# Fitting an antibody around a lysine on a Medicago protein

A lysine on one helix of the target reaches toward the antibody, where loops from both chains meet it. Around it lie a hydrophobic surface and several glutamates. The target is a plant-specific domain TIGR01589 family protein from Medicago truncatula, and the binder is an antibody Fv. All structures and binding effects described here are computed, not measured.

The target sequence: MPIGSMKRVTLEEICNMPSESVKGVTSEDIQQVENLIGQCLRKYMSPKQVVETLLSESKIEPEFTKIVWKKLEEHNAEFFKAYYTRVVLKQQIEQYNILLEKQKEIMDSQQNEVPLPPNSNGSHVSPSNENSESNSDQE

The starting antibody: VH: EVQLVESGGGLVKPGGSLKLSCAASGFTFSKHRMSWVRQTPEKRLEWVAMIRAQQGKTYYPDSVKGRFTISRDNAKNTLYLQMSSLRSEDTAMYYCARYDKSLYWAYWGQGTLVTVSS VL: DIQMTQSPASQSASLGESVTITCLASQTIYDFLAWYQQKPGKSPQLLIYAASNLADGVPSRFSGSGSGTKFSFKISSLQAEDFVSYYCQQDFNLPLTFGGGTKLEIK

In silico complex, binder last:
């Protein structure tokens, strides 16, 4: 879901908050952060990764990013519910791929000692990772 | 190599004042947000102050707001905690901590002990 | 303020066993959670950041999971040096808050 289709955060919502981190914030500041968040959403970044990235790459203070994120989530609850599921699935797929690489290393180191292991196909069996949420989003 | 060395702890009476220092080395001090975190005798960890990079804004929990002031001298690579109106519940080991890229405290000093008692 | 409820407060286990420590947040903190190890007489050391990522140099027997309000920290195949204290910490909202800690003791 592109950020342009999402219900946006208003200046009034932000300015009515008691936080010092939003003092003097403009509509342009909010739009910048929303656009940057949108770029991160396309990469399936976790909320913490987004905060880190916006600080390091765009010098957006974490407290401001967190406020904008929470308001976007409040306005777009169903999108973020699905988004969090996809973030978790992406992380699980990454961990599973690490385990597959370790298994491949073990199988390669054993190849000279066992000509045909009893279950040679086992190293290529993947549980349902081909149904990863990130791949589903492309369609 | 990142190093953080706290100093300035000691024994102080209730209502007294104390200024802690944290000497930083091995990194570009001015580019990092920093915190003070304390550990009570009951081993509870409590955040007590944060300062953003450069001469950034400061933040405190209600338990110390108005009594503690975090500051930094970027030319001397030193973080400070000015404590006043000290209470017995402020007795703790005080740690200087630096945030890493993940915005968590990956680097801690060894601490300086503050004891507030009559 | 976000209250972090960490359990158990203490846990006994044997070498080679696995243990799980839980933190509950009083409201969502997304994945803004860290786990720290503290050896006696030393400062805390970061083990896990953003709920599930190992900090540099941390052995793979440590792992973290969870998001939202419930988080788990697991040590597989306990080593002698693991029988120390562990803390969770949220960094979503100020004030930054810690769990009460878990002391892991050898049987």
């Amino acid at each position: 879901m592109p950020i342009g289709s999402m219900k946006r955060v208003t200046l009034e919502e932000i300015c009515n908050m008691p936080s010092e981190s939003v003092k003097g914030v403009t509509s342009e500041d909010i739009q910048q952060v929303e656009n940057l968040i949108g770029q991160c959403l396309r990469k399936y970044m976790s909320p913490k990764q987004v905060v880190e990235t916006l600080l390091s790459e765009s010098k957006i203070e974490p407290e401001f990013t967190k406020i904008v994120w929470k308001k976007l989530e409040e306005h777009n609850a169903e999108f973020f519910k699905a988004y969090y599921t996809r973030v978790v699935l992406k992380q699980q797929i990454e961990q599973y791929n690490i385990l597959l690489e370790k298994q491949k290393e073990i199988m390669d180191s054993q190849q000279n000692e066992v000509p045909l292991p009893p279950n040679s196909n086992g190293s290529h069996v993947s549980p349902s990772n081909e149904n990863s949420e990130s791949n589903s989003d492309q369609e | 190599e990142v190093q953080l060395v706290e100093s300035g702890g000691g024994l102080v009476k209730p209502g007294g004042s104390l200024k802690l220092s944290c000497a930083a080395s091995g990194f570009t001090f001015s580019k990092h947000r920093m915190s003070w975190v304390r550990q009570t005798p009951e081993k509870r960890l409590e955040w007590v102050a944060m300062i953003r990079a450069q001469q950034g804004k400061t933040y405190y929990p209600d338990s110390v707001k108005g009594r503690f002031t975090i500051s930094r001298d970027n030319a001397k690579n030193t973080l400070y905690l000015q404590m006043s109106s000290l209470r017995s519940e402020d007795t703790a080991m005080y740690y200087c901590a630096r945030y890493d890229k993940s915005l968590y405290w990956a680097y801690w000093g060894q601490g300086t002990l503050v004891t507030v008692s009559s | 303020d976000i209250q972090m409820t960490q359990s158990p407060a203490s846990q006994s286990a044997s070498l080679g066993e696995s243990v799980t420590i839980t933190c509950l947040a009083s409201q969502t903190i997304y994945d803004f959670l860290a786990w720290y190890q503290q050896k006696p007489g030393k400062s805390p050391q970061l083990l896990i950041y953003a709920a599930s990522n190992l900090a540099d140099g941390v052995p793979s027997r440590f792992s973290g999971s969870g998001s939202g309000t419930k988080f788990s920290f697991k040590i597989s195949s306990l080593q002698a040096e693991d029988f120390v204290s562990y803390y969770c910490q949220q960094d979503f909202n100020l004030p930054l808050t810690f769990g009460g800690g878990t002391k892991l003791e050898i049987k």

Numbering runs sequentially along each chain. Antibody residues are marked VH or VL, and unmarked residues belong to the target. The lysine is K48. Each variant is built on the best design so far and compared with it.

## The pocket around K48

What happens with D to K at position 31 and A to V at position 50, both in VL? Predicted binding is much weaker. VL D31, in CDR-L1, hydrogen bonds to S46 and the K48 backbone, while VL A50, in CDR-L2, rests against K48. The variant has no reliable pose, so its contacts are unknown. A positive charge beside K48 could repel it, and valine could crowd it.

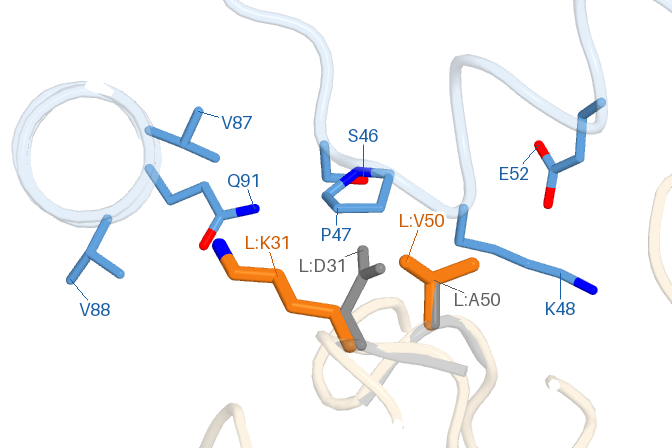
VL D31K and A50V overlaid on the earlier pose near S46, P47 and K48, with old side chains gray, new ones orange and target residues blue. The close-ups each come from a single predicted structure, whose polar contacts are dashed; a bond that most other predictions lack is treated as absent in the text.

What about A to V at position 50 with D to N at position 91, again in VL? The modelled interface deteriorates sharply, and the antibody cannot be placed with confidence. VL D91, in CDR-L3, forms a salt bridge with K48 that neutral asparagine cannot make. Valine is common to both variants, though, and either change could be responsible.

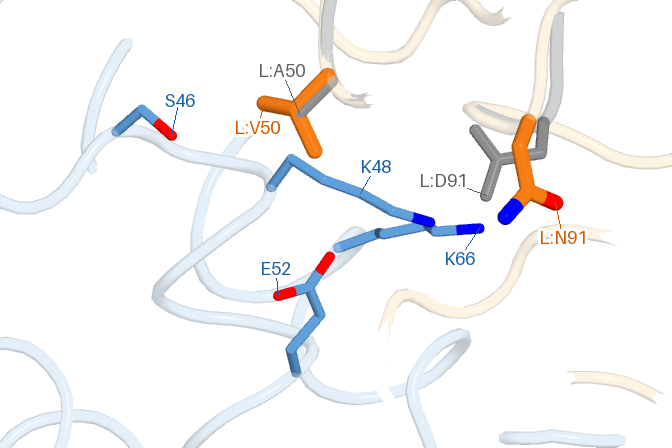
VL D91N and A50V overlaid on the earlier pose near K48 and K66.

How does Y to E at position 104 of VH fare alongside D to Q at position 91 of VL? The pair is predicted to be neutral, and the starting design stays. VL Q91 keeps the backbone hydrogen bond to K66 but loses the salt bridge to K48. In CDR-H3, VH E104 supplies such a bridge where tyrosine only lay against the lysine. This suggests that K48 can take its acidic partner from either chain.

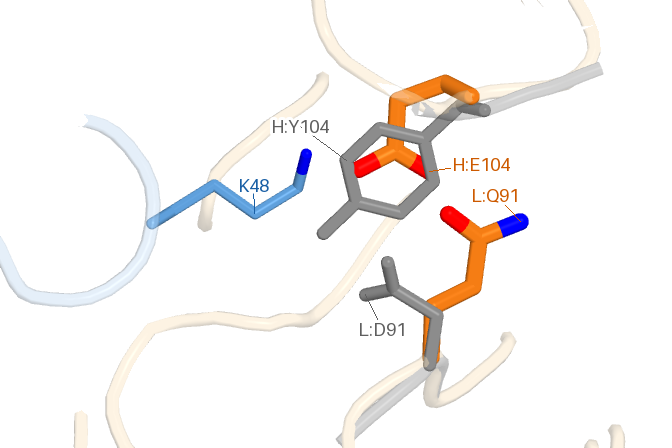
VL D91Q and VH Y104E beside K48.

## CDR-L1 and CDR-H3

What follows from K to R at position 101 of VH and Y to R at position 30 of VL? The variant comes out far behind in the prediction, with no dependable pose. VH K101 only grazes E52, whereas VL Y30 nestles against P47, W69, E73 and Y84 and hydrogen bonds to E73. Losing that ring is the likelier cause, since a flexible, charged arginine is a poor substitute on a largely hydrophobic surface.

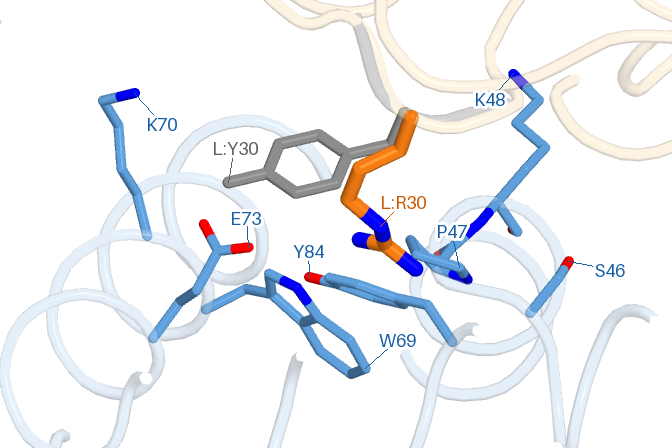
VL Y30R overlaid on the earlier pose near P47, W69, E73 and Y84.

What do H to Y at position 32 and S to H at position 102 do in VH? Predicted binding is stronger, and this becomes the best design so far. VH position 32, in CDR-H1, has no lasting target contact with either side chain. VH H102 keeps serine's backbone hydrogen bond to K48, and its longer side chain both leans on E52 and hydrogen bonds to it. That reach plausibly explains the gain, although the changes are tested together.

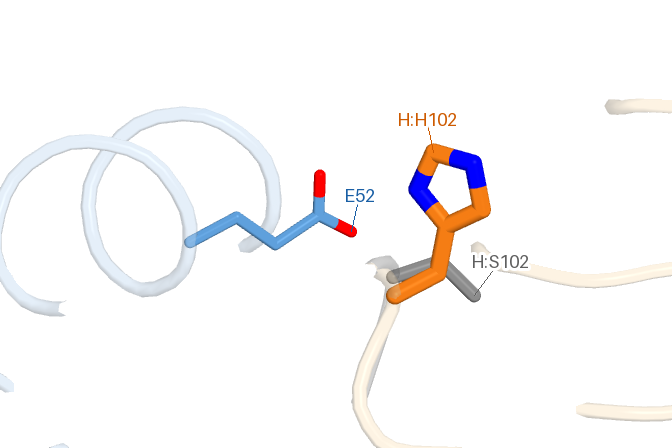
VH S102H beside E52.

And H to S at position 102 of VH, with N to K at position 53 of VL? This is predicted to be deleterious. Serine retains the bond to K48 but gives up E52. VL K53, in CDR-L2, merely brushes Q49, where asparagine had no regular contact. The result supports a role for the histidine, though the new lysine may also cost something.

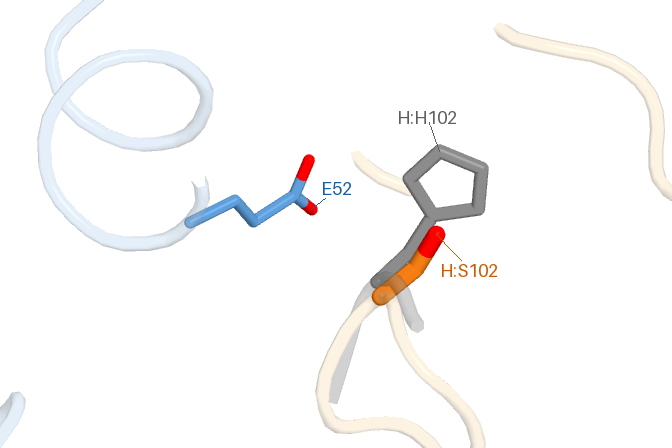
VH H102S beside E52.

What if VL takes Y to M at position 30 and D to Y at position 31? The modelled interface deteriorates badly, leaving no trustworthy pose. Methionine is hydrophobic but lacks the flat ring and the hydroxyl that meet W69 and E73. Tyrosine at VL position 31 puts bulk where a small acid fits against S46 and K48. Either could disrupt the loop's fit.

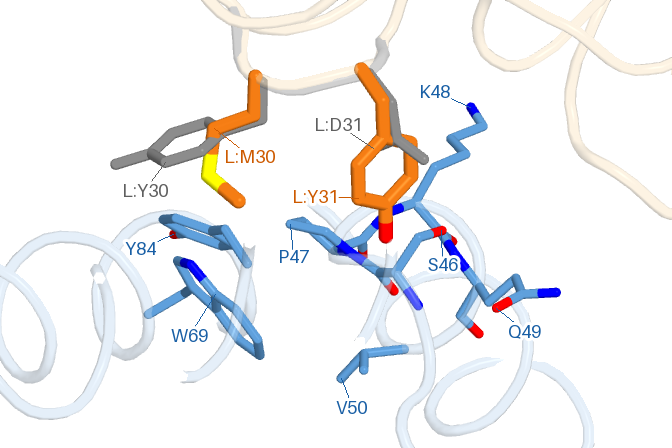
VL Y30M and D31Y overlaid on the earlier pose near S46, P47, K48, W69 and Y84.

How about K to R at position 57 of VH with Y to F at position 30 of VL? Predicted binding is far weaker, and no clear pose emerges. VH K57, in CDR-H2, forms a salt bridge with E20, and arginine preserves its charge. Phenylalanine preserves the ring of VL Y30 but cannot hydrogen bond to E73. That hydroxyl may matter greatly, though the arginine cannot be ruled out.

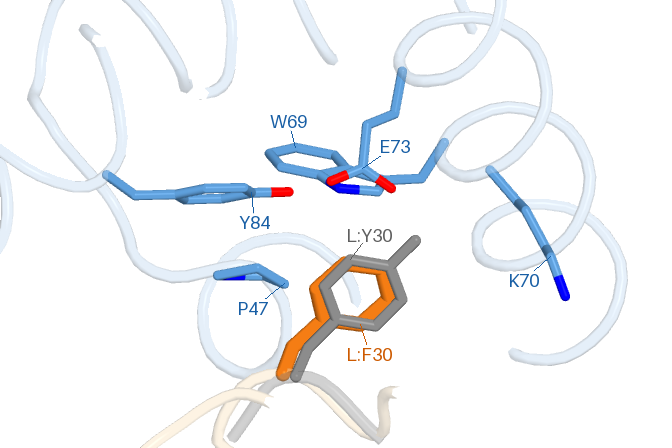
VL Y30F overlaid on the earlier pose near P47, W69, E73 and Y84.

## The glutamate patch and its neighbors

What comes of Y to R at position 59 and Y to D at position 104, both in VH? The modelled interface improves, and both changes are carried forward. VH Y59, in CDR-H2, had no consistent contact, but arginine forms salt bridges with E20 and E63, while VH R33 lets go of E63. VH D104 pairs with K48, this time with VL D91 still in place. Both changes put a charge opposite its complement, so neither can claim the gain alone.

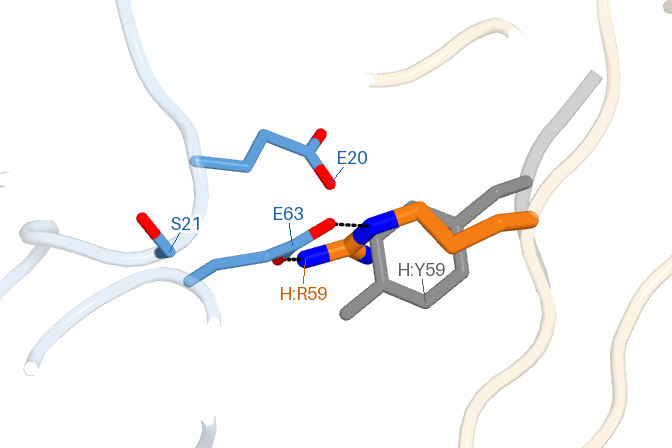
VH Y59R beside E20, S21 and E63.

What is the effect of F to Y at position 92 and L to V at position 94 in VL? Predicted binding is essentially unchanged, so neither is kept. In CDR-L3, VL Y92 lies against K66 and makes the same backbone hydrogen bond as phenylalanine. The shorter VL V94 loses only a glancing touch on E63. The main contacts survive, which probably explains the tie.

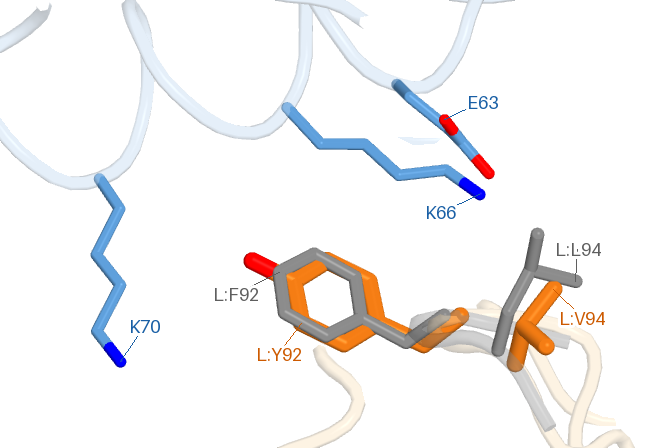
VL F92Y and L94V near E63, K66 and K70.

Where do R to K at position 59 of VH and D to Y at position 31 of VL lead? The pair is predicted to be strongly deleterious, and the pose becomes uncertain. Lysine keeps the charge facing E20 and E63, though it lacks arginine's broad hydrogen-bonding tip. The more drastic change is at VL D31, whose replacement again accompanies a large loss.

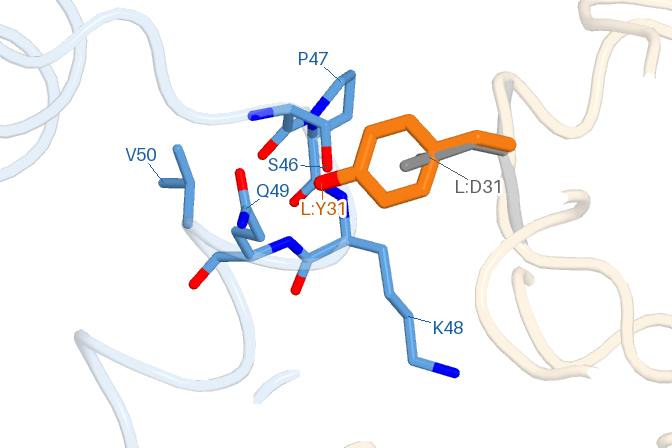
VL D31Y overlaid on the earlier pose near S46, P47 and K48.

## The middle of the site and its VH flank

What happens with H to S at position 102 of VH and F to N at position 32 of VL? The variant falls far behind in the prediction and has no settled pose. VL F32, in CDR-L1, sits among P47, K48, V51 and K66, a surface that small, polar asparagine would cover poorly. The same serine came with a milder loss earlier, which points toward VL position 32 as the larger problem.

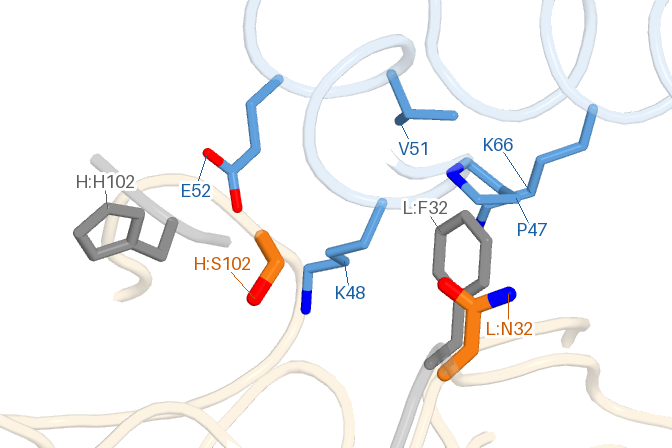
VL F32N and VH H102S overlaid on the earlier pose near P47, K48, V51, E52 and K66.

What about Y to F at position 30 and F to R at position 32 in VL? Predicted binding is much weaker, with no credible placement on the target. Phenylalanine again lacks the hydroxyl for E73, and arginine would bring a positive charge between K48 and K66. Both are plausible liabilities.

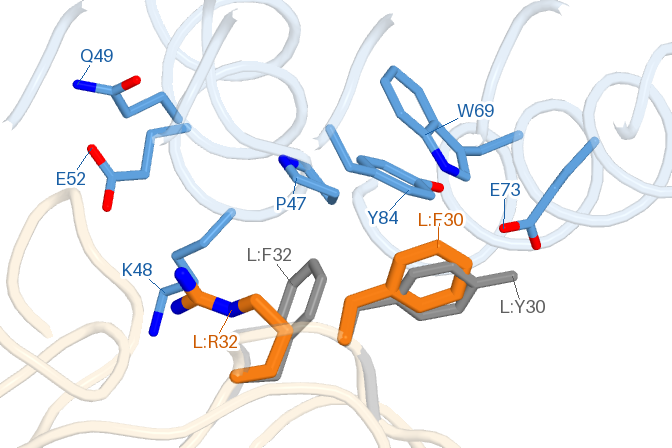
VL Y30F and F32R overlaid on the earlier pose near P47, K48, W69 and E73.

How does VH respond to R to N at position 33 and H to E at position 102? The modelled interface deteriorates greatly, and the antibody shifts. VH N33 loses arginine's salt bridge with E61, and VH R52 no longer rests on that glutamate. VH E102 gives up the hydrogen bonds to K48 and E52 and touches L55 instead. VH L103 now lies against K48 and E52, while VH D104 ends up near the like charge of E52. Removing a positive charge and adding a negative one probably suits this acidic face poorly.

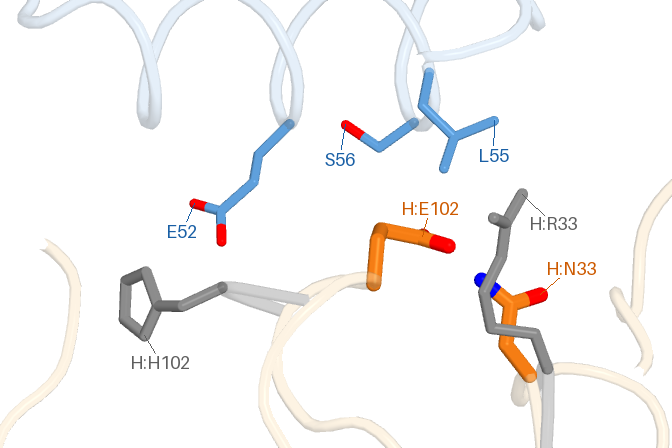
VH H102E and R33N, with the old binder overlaid on the new pose, near E52, L55 and S56.

What does H to S at position 102 of VH do with F to K at position 32 of VL? Once more, predicted binding is far weaker and the pose is unresolved. Serine cannot maintain histidine's reach to E52, and lysine would trade the ring over P47 and V51 for a charge among target lysines.

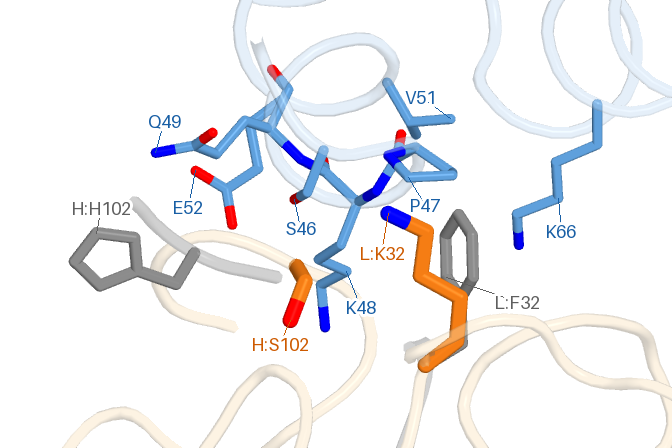
VL F32K and VH H102S overlaid on the earlier pose near P47, K48, V51, E52 and K66.

And R to Y at position 59 of VH with F to E at position 32 of VL? This is predicted to be severely deleterious, with no convincing pose. Tyrosine cannot form the salt bridges with E20 and E63, but earlier designs docked with it. Glutamate might seem a match for K48 and K66, yet variants with neutral polar, positive and negative residues at VL position 32 all fare badly. The likely common cause is the missing hydrophobic ring.

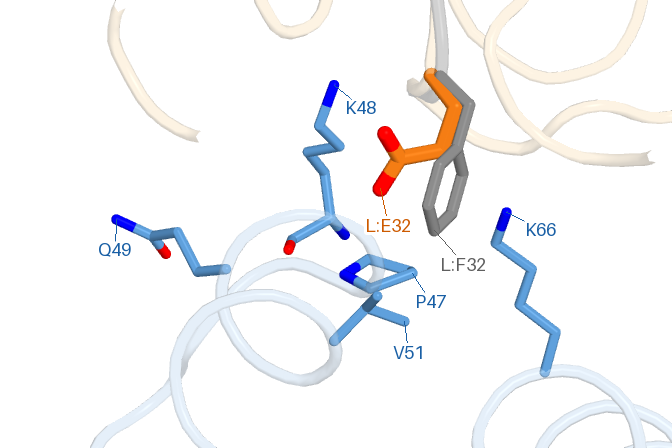
VL F32E overlaid on the earlier pose near P47, K48, V51 and K66.

## What the target wants

The best design overall carries four VH changes: H to Y at position 32, Y to R at position 59, S to H at position 102 and Y to D at position 104. VL is unchanged. It comes out far ahead of the start in the prediction, with a confidently modelled interface.

Its sequence: VH: EVQLVESGGGLVKPGGSLKLSCAASGFTFSKYRMSWVRQTPEKRLEWVAMIRAQQGKTRYPDSVKGRFTISRDNAKNTLYLQMSSLRSEDTAMYYCARYDKHLDWAYWGQGTLVTVSS VL: DIQMTQSPASQSASLGESVTITCLASQTIYDFLAWYQQKPGKSPQLLIYAASNLADGVPSRFSGSGSGTKFSFKISSLQAEDFVSYYCQQDFNLPLTFGGGTKLEIK

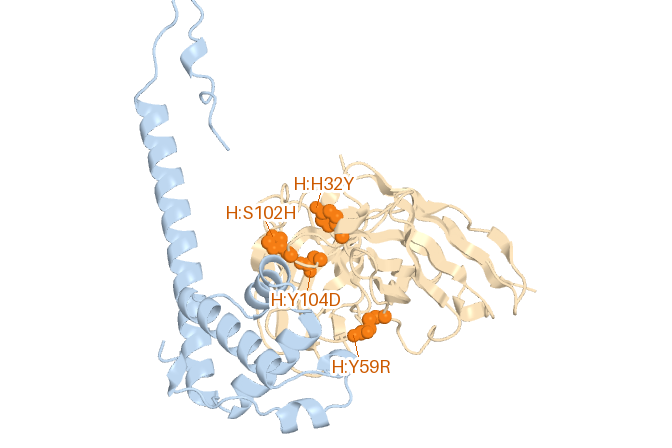
The final complex, with the target pale blue, the binder pale orange and the side chains that differ from the start shown as orange spheres.

The predictions favor acids around K48, at VL D31, VL D91 and VH D104, with small VL A50 beside them. They favor aromatic rings on the neighboring surface: VL Y30 against W69 with its hydroxyl on E73, VL F32 over P47 and V51, and phenylalanine or tyrosine at VL position 92 against K66. On the acidic side, they favor VH R33 and VH R52 at E61, VH R59 at E20 and E63, and VH H102 at E52, with hydrophobic VH L103 covering L55 and P62.

Since the changes come in pairs, individual effects remain inferences. Even so, the predictions argue against replacing VL positions 30 to 32, enlarging VL A50, or making the VH surface more negative where it faces the target's glutamates.